Side-chain substitutions in a minibinder against PqqD

The starting design was an 88-residue helical minibinder, modelled with its first helix lying across the strands of coenzyme PQQ synthesis protein D (PqqD) from Rhodobacterales. All structures and outcomes here were computed, and real binding may differ.

Target sequence: MDHNTFYKTHPDVVSTQTGDELVLLSFKTDTYYGLNPVGAHMWALLGEGASVETLCATLVAEYSVPEEVLRRDVVAVMTDLDAQSLIVAQEG

Starting binder sequence: NLPGLPSEESQRNLLEEYIRRRARAEGVSFEDLEKGFYESAAKEFEKALPGIKKNAKSEELYIRLIFRFLRRYLANNFPKIVRRARNQ

Structure prediction before any mutation:
């Protein structure tokens, strides 16, 4: 995944909070996906458009974890969201 | 990291959130779009319900199949539903 490509949440994906997790549903693929609190924060940022780099920059300021660990987790979540068609690359 | 099976409440909340988002995009009220949706779906839902009941081995699966029907109907019939909402 290119770390400077911007992504935005897919317009047909909705979410609801369930306990500590955010549950996503794609109306196009009829699939559910769960995000923990850090992932939910990423989802909120993706709603306005974000890249791996901008997500890392924002999240490193918020959470007390090594940047390399955060980046690995951000990449993993972004890769999963993209693979499930929950986010859309912004080609502009 | 998928959640366990979504609760009935979660499934209802997700459907309502989608309707609300689409109502904003179409410039109609949530109430009008929801009414148009359920009125449009009523006949086909009644036709589908016996098969859903027959195929559901548990209450959880029954509820899941109902919401799957509703999601698919909304997605496949959206222009008709919007037109009904605007006319009512």
């Amino acid at each position: 995944m290119d770390h400077n490509t911007f992504y935005k949440t897919h317009p047909d994906v909705v979410s609801t909070q369930t306990g500590d997790e955010l549950v996503l549903l794609s109306f196009k693929t009829d699939t559910y996906y769960g995000l923990n609190p850090v992932g939910a924060h990423m989802w909120a940022l993706l709603g306005e458009g974000a890249s791996v780099e901008t997500l890392c920059a924002t999240l490193v300021a918020e959470y007390s974890v090594p940047e390399e660990v955060l980046r690995r987790d951000v990449v993993a979540v972004m890769t999963d969201l993209d693979a499930q068609s929950l986010i859309v690359a912004q080609e502009g | 990291n998928l959640p366990g099976l979504p609760s009935e409440e979660s499934q209802r909340n997700l459907l309502e959130e989608y309707i609300r988002r689409r109502a904003r995009a179409e410039g109609v009220s949530f109430e009008d779009l929801e009414k148009g949706f359920y009125e449009s779906a009523a006949k086909e839902f009644e036709k589908a319900l016996p098969g859903i009941k027959k195929n559901a081995k548990s209450e959880e699966l029954y509820i899941r199949l109902i919401f799957r029907f509703l999601r698919r109907y909304l997605a496949n019939n959206f222009p008709k539903i919007v037109r009904r909402a605007r006319n009512q």

At the centre of the interface, the binder's Leu14 rested on target residues Val14, Ser15, Thr16, Leu25 and Tyr32. Its neighbours along the first helix extended the contact from the target's Thr18 to the loop around Pro11, while Arg71 reached in from the binder's third helix. Each mutant was compared with the parent sequence, meaning the best design up to that point.

Valine in place of Leu15, in the first helix, left the ranking about the same and was not kept. Leucine had rested against the target's Phe27, whereas the shorter valine only grazed the ring, suggesting that this particular contact contributed little.

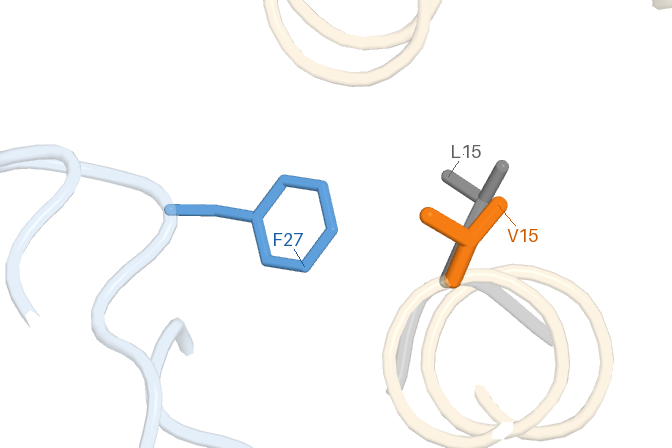
Valine in place of Leu15 near target Phe27, with the old side chain gray, the new one orange and the target blue. Dashes in these pictures mark polar contacts in a single prediction; the text goes by what most predictions agree on, which may be fewer bonds.

With aspartate in place of Glu17, predicted affinity fell sharply. Glutamate had lain against the target's Val14, but the mutant could not be placed reliably on PqqD. Aspartate holds the same charge on a shorter chain, perhaps leaving it less room to reach water.

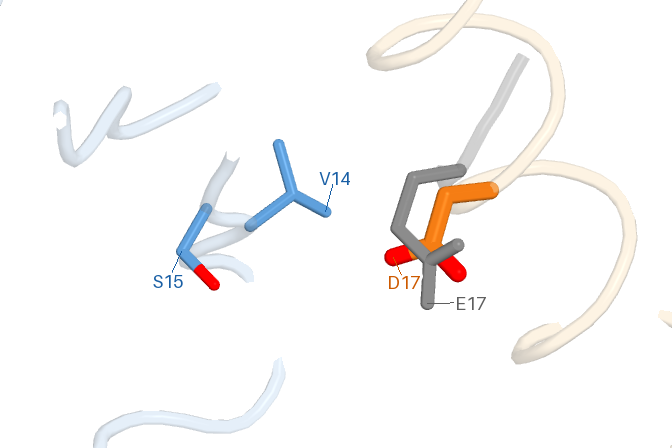
Aspartate in place of Glu17, beside target Val14 and Ser15.

Lysine in place of Arg21, further along the first helix, was predicted to improve binding. Both residues made hydrogen bonds to the target backbone at Pro11 and Val13, but lysine also settled against Pro11 itself. Its slimmer tip may have suited this edge better than arginine's broad one. This mutant became the parent sequence.

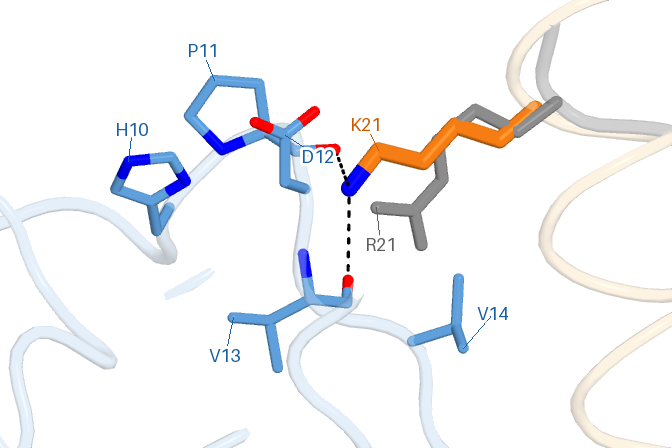
Lysine in place of Arg21, with target residues His10 through Val14.

Methionine in place of Tyr18 ranked worse. It touched the same target residues as tyrosine, Val14 and Phe27, so the contacts alone did not explain the loss. A rigid ring may have filled this space better than a flexible chain.

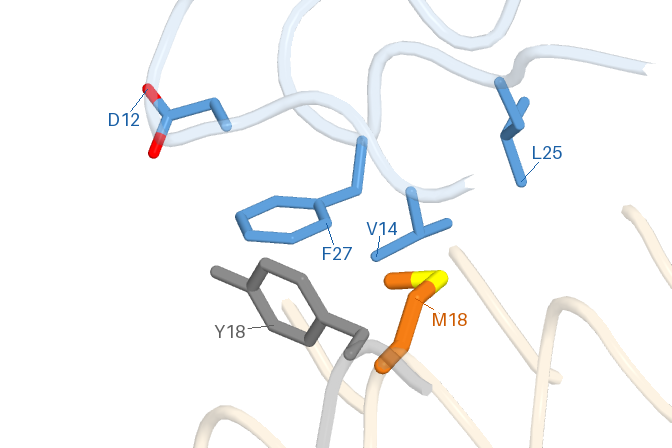
Methionine in place of Tyr18, near target Asp12, Val14, Leu25 and Phe27.

Phenylalanine in place of Arg71 was far inferior by the score. Arginine had leaned on the target's Leu25 and Phe27, formed a salt bridge with Asp30 and hydrogen-bonded to Tyr32. The mutant gave no dependable bound arrangement, plausibly because a bulky nonpolar ring could supply neither polar interaction.

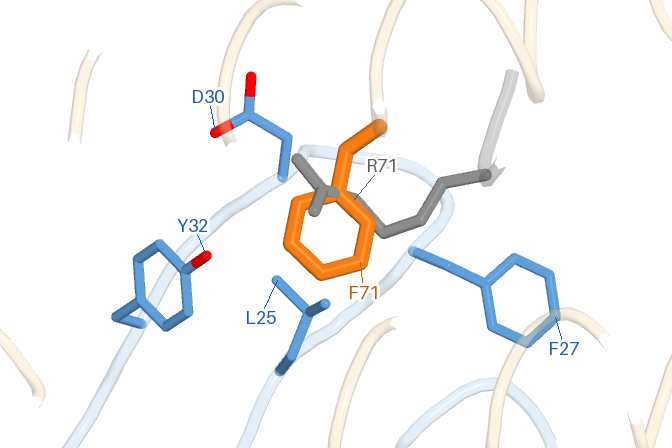
Phenylalanine in place of Arg71, with target Leu25, Phe27, Asp30 and Tyr32.

With valine in place of Ser10, early in the first helix, the modelled interface improved. Serine's hydrogen bond to the target's Thr18 gave way to packing against Thr18 and Val23, so covering nonpolar surface was probably worth more than that bond. The binder's N-terminal loop also engaged, with Asn1 making a backbone hydrogen bond to target Gly34 and Leu2 meeting target Tyr33. Val10 joined Lys21 in the parent sequence.

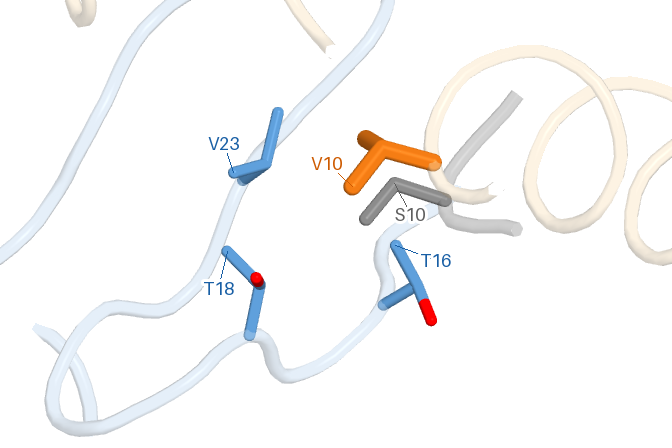
Valine in place of Ser10, facing target Thr16, Thr18 and Val23.

Phenylalanine in place of Lys21 was predicted to impair binding severely. Lysine had touched the target's Pro11 and hydrogen-bonded to its backbone, but with phenylalanine the binder's position became uncertain. Lysine and arginine can both donate hydrogen bonds to backbone oxygens, an ability that this site appeared to need and the ring lacks.

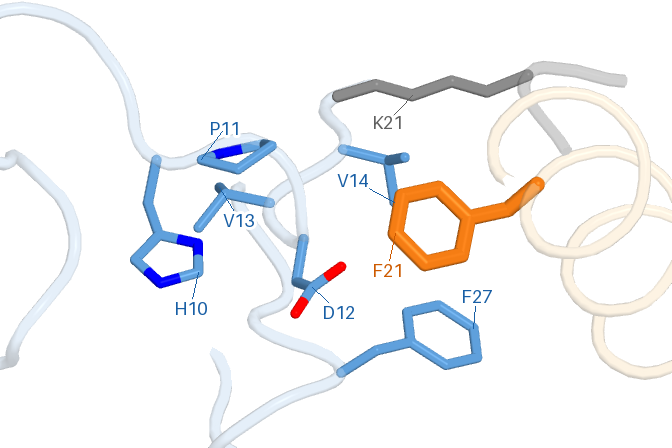
Phenylalanine in place of Lys21, laid onto the earlier design's pose beside target His10 through Val14 and Phe27.

Alanine in place of Gly36 made no appreciable difference to the ranking and was not carried forward. Neither residue had a lasting contact with PqqD from this site in the second helix, although elsewhere the binder's Pro3 lost touch with target Tyr33. Alanine generally favors helices more than glycine does, but no benefit showed here.

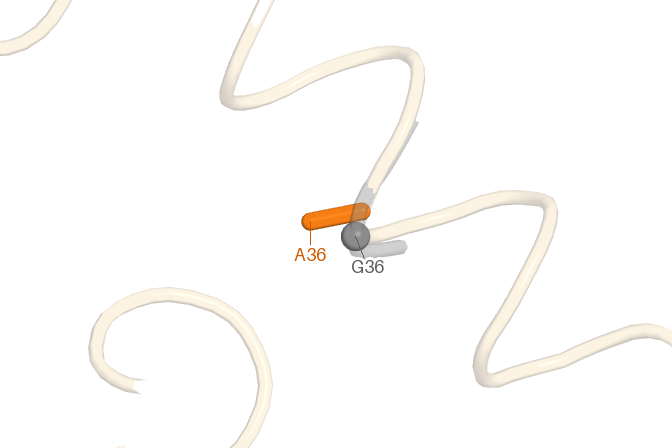
Alanine in place of Gly36, with no target residue close enough to draw.

Leucine in place of Val10 ranked worse. It still reached the target's Val23 but no longer Thr18, and the binder's Leu2 and Pro3 both came away from target Tyr33. Leucine branches further from the backbone than valine, which may have put its bulk in a less useful place.

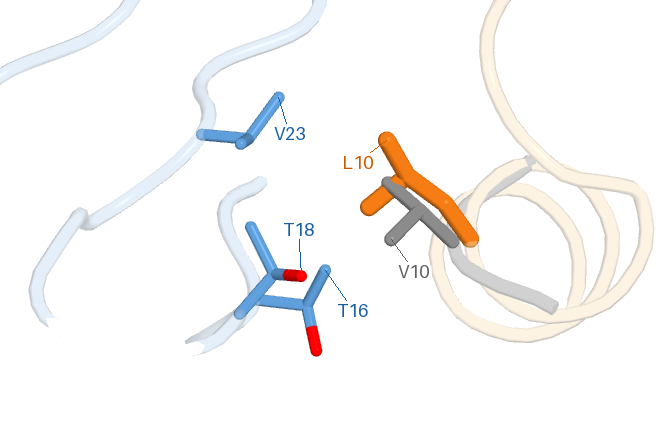
Leucine in place of Val10, near target Thr16, Thr18 and Val23.

With isoleucine in place of Val10, predicted affinity held roughly steady, and valine stayed. Isoleucine preserved the contacts with the target's Thr18 and Val23. It is as large as leucine but branches at the beta carbon like valine, which suggested that shape mattered more than size here.

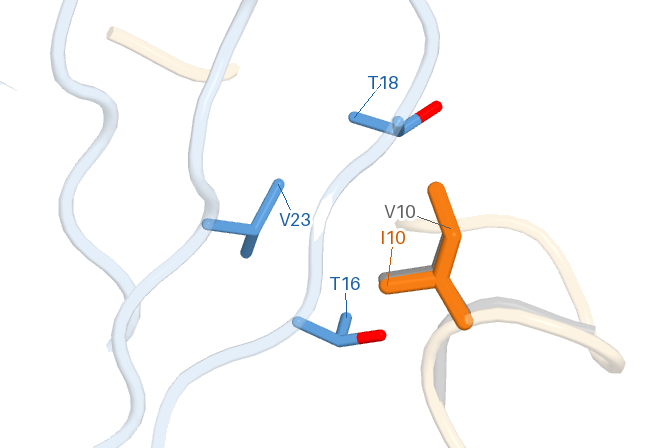
Isoleucine in place of Val10, near target Thr16, Thr18 and Val23.

Glutamate in place of Arg71 was inferior by the score. It retained packing with the target's Leu25 and Phe27 and a hydrogen bond to Tyr32, but no longer lay against that tyrosine. It also put a negative charge beside target Asp30, and trading a salt bridge for repulsion was the likely cost.

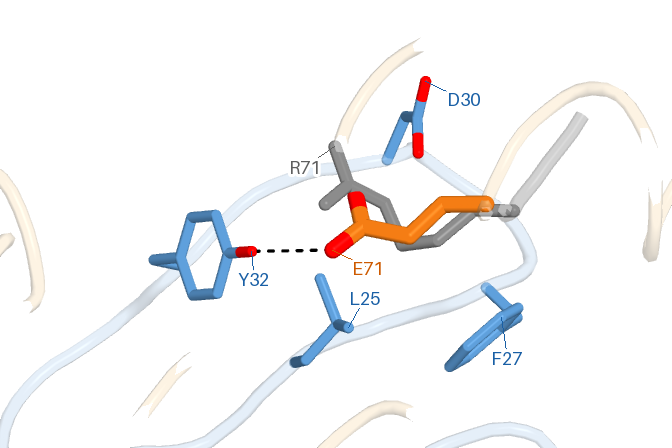
Glutamate in place of Arg71, with target Leu25, Phe27, Asp30 and Tyr32.

Asparagine in place of Glu17 ranked about level with the parent sequence and was not adopted. Packing against target Val14 was exchanged for a hydrogen bond to the Ser15 backbone, while the binder's N-terminal loop let go of target Tyr33 and Gly34. Asparagine is about as short as aspartate, so aspartate's penalty in the starting design probably came from where it held its charge more than from length alone.

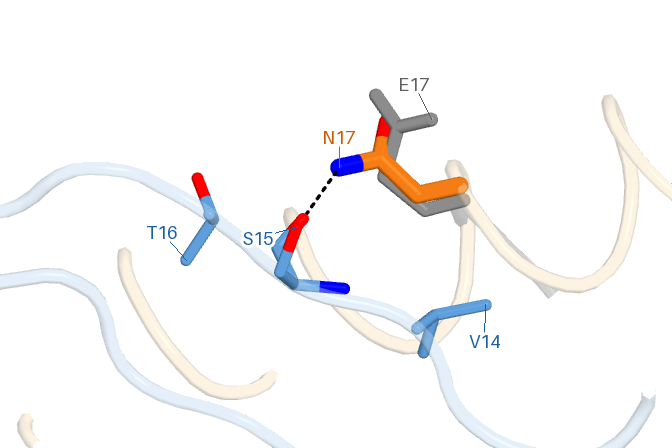
Asparagine in place of Glu17, beside target Val14, Ser15 and Thr16.

Methionine in place of Leu2, in the N-terminal loop, left predicted binding essentially unchanged. It touched the target's Tyr32 as well as Tyr33, where leucine had met only Tyr33. The wider contact brought no clear advantage, and leucine remained.

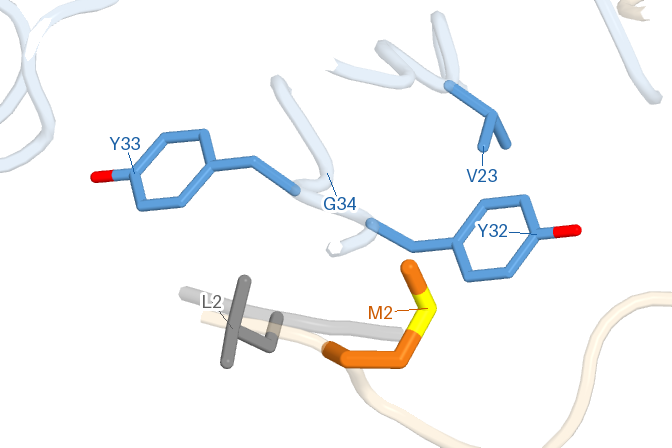
Methionine in place of Leu2, with target Val23, Tyr32, Tyr33 and Gly34.

With threonine in place of Leu14, the modelled interface deteriorated. The smaller side chain still met the target's Val14, Thr16 and Leu25 but lost Ser15 and Tyr32. The binder's Val10 picked up contact with Tyr32, apparently too little to offset a more polar, less well filled centre.

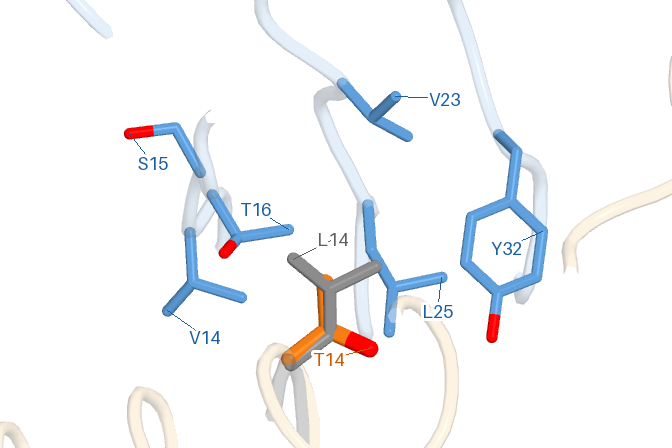
Threonine in place of Leu14, among target Val14, Ser15, Thr16, Leu25 and Tyr32.

Histidine in place of Leu14 also ranked worse. It kept all of leucine's partners and added packing and a backbone hydrogen bond at target Val23. Elsewhere, the binder's Val10 reached target Thr16, and Arg72 bonded to the backbone of target Phe27. These gains did not explain the result, though burying a polar ring on a largely nonpolar patch may have cost more than they returned.

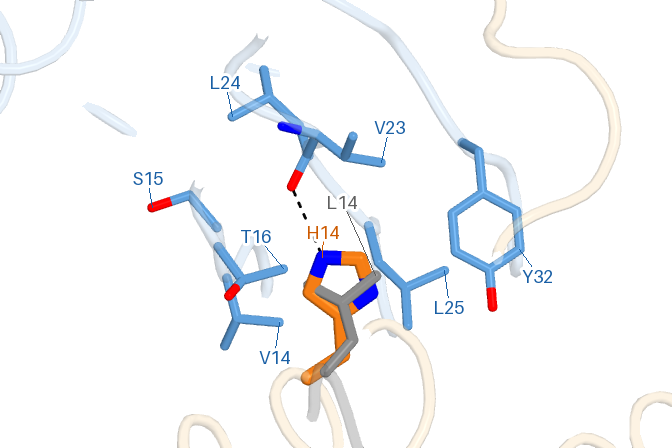
Histidine in place of Leu14, among target Val14 through Thr16, Val23 through Leu25, and Tyr32.

With tyrosine in place of Ala75, in the third helix, predicted affinity rose sharply. Alanine had made no persistent contact, whereas tyrosine lay against the target's loop residues Asp12, Phe27 and Lys28. The binder's Tyr18 also gained packing and a hydrogen bond with Asp12, and its Arg72 bonded to the Phe27 backbone. The ring seemed to fill vacant space between the target's loops and help nearby side chains engage. Tyr75 entered the parent sequence.

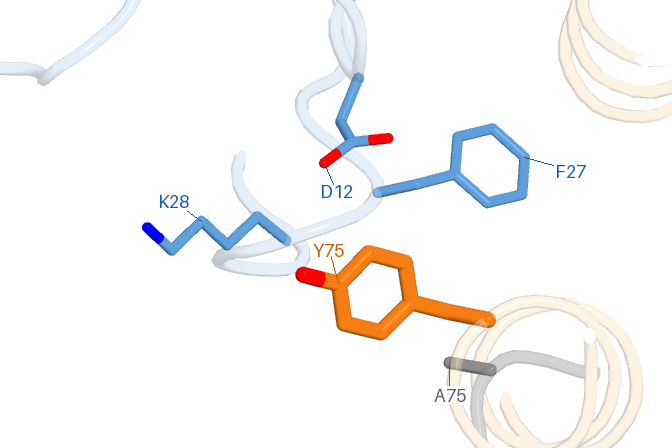
Tyrosine in place of Ala75, with target Asp12, Phe27 and Lys28.

Lysine in place of Tyr75 was predicted to impair binding. Hydrogen bonds to the target backbone at Phe27 and Lys28 replaced the ring's packing, and the binder's Gln11 engaged target Tyr32. However, the contacts that Tyr18 and Arg72 had gained alongside tyrosine disappeared, suggesting that a broad ring served this site better than a long, charged chain.

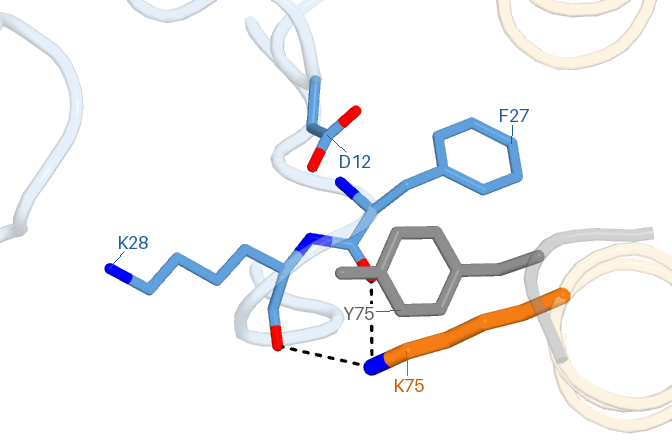
Lysine in place of Tyr75, with target Asp12, Phe27 and Lys28.

The best design overall carried valine in place of Ser10, lysine in place of Arg21 and tyrosine in place of Ala75. It ranked far better than the starting design, and its interface was predicted with confidence.

Final binder sequence: NLPGLPSEEVQRNLLEEYIRKRARAEGVSFEDLEKGFYESAAKEFEKALPGIKKNAKSEELYIRLIFRFLRRYLYNNFPKIVRRARNQ

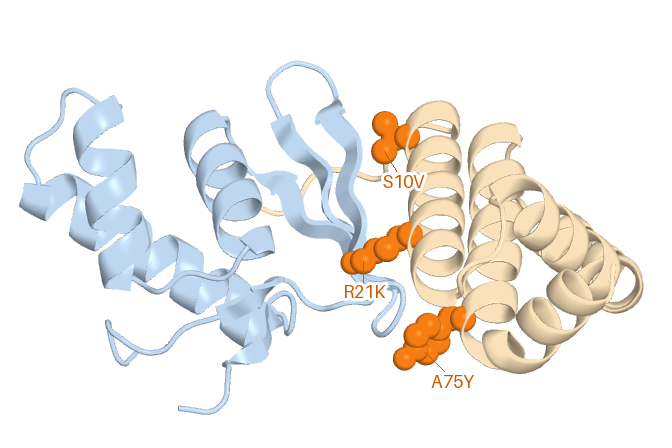
The final complex, with the target pale blue, the binder pale orange and the side chains that differ from the start as orange spheres.

Against this face of PqqD, the predictions favored a nonpolar centre on the strands, with leucine at binder position 14 and a beta-branched valine or isoleucine at position 10. They preferred tyrosine at positions 18 and 75, around the target's Asp12 and Phe27. They also favored long, positive side chains as anchors: lysine at position 21 for the target backbone at Pro11 and Val13, and arginine at position 71 for Asp30 and Tyr32.

Binder positions 2, 15 and 36 tolerated the modest substitutions tried, and position 17 accepted glutamate or asparagine. The predictions weighed most heavily against aspartate at 17 and phenylalanine at 21 or 71. They also disfavored leucine at 10, polar residues at 14, flexible chains instead of the rings at 18 and 75, and a negative charge facing the target's Asp30.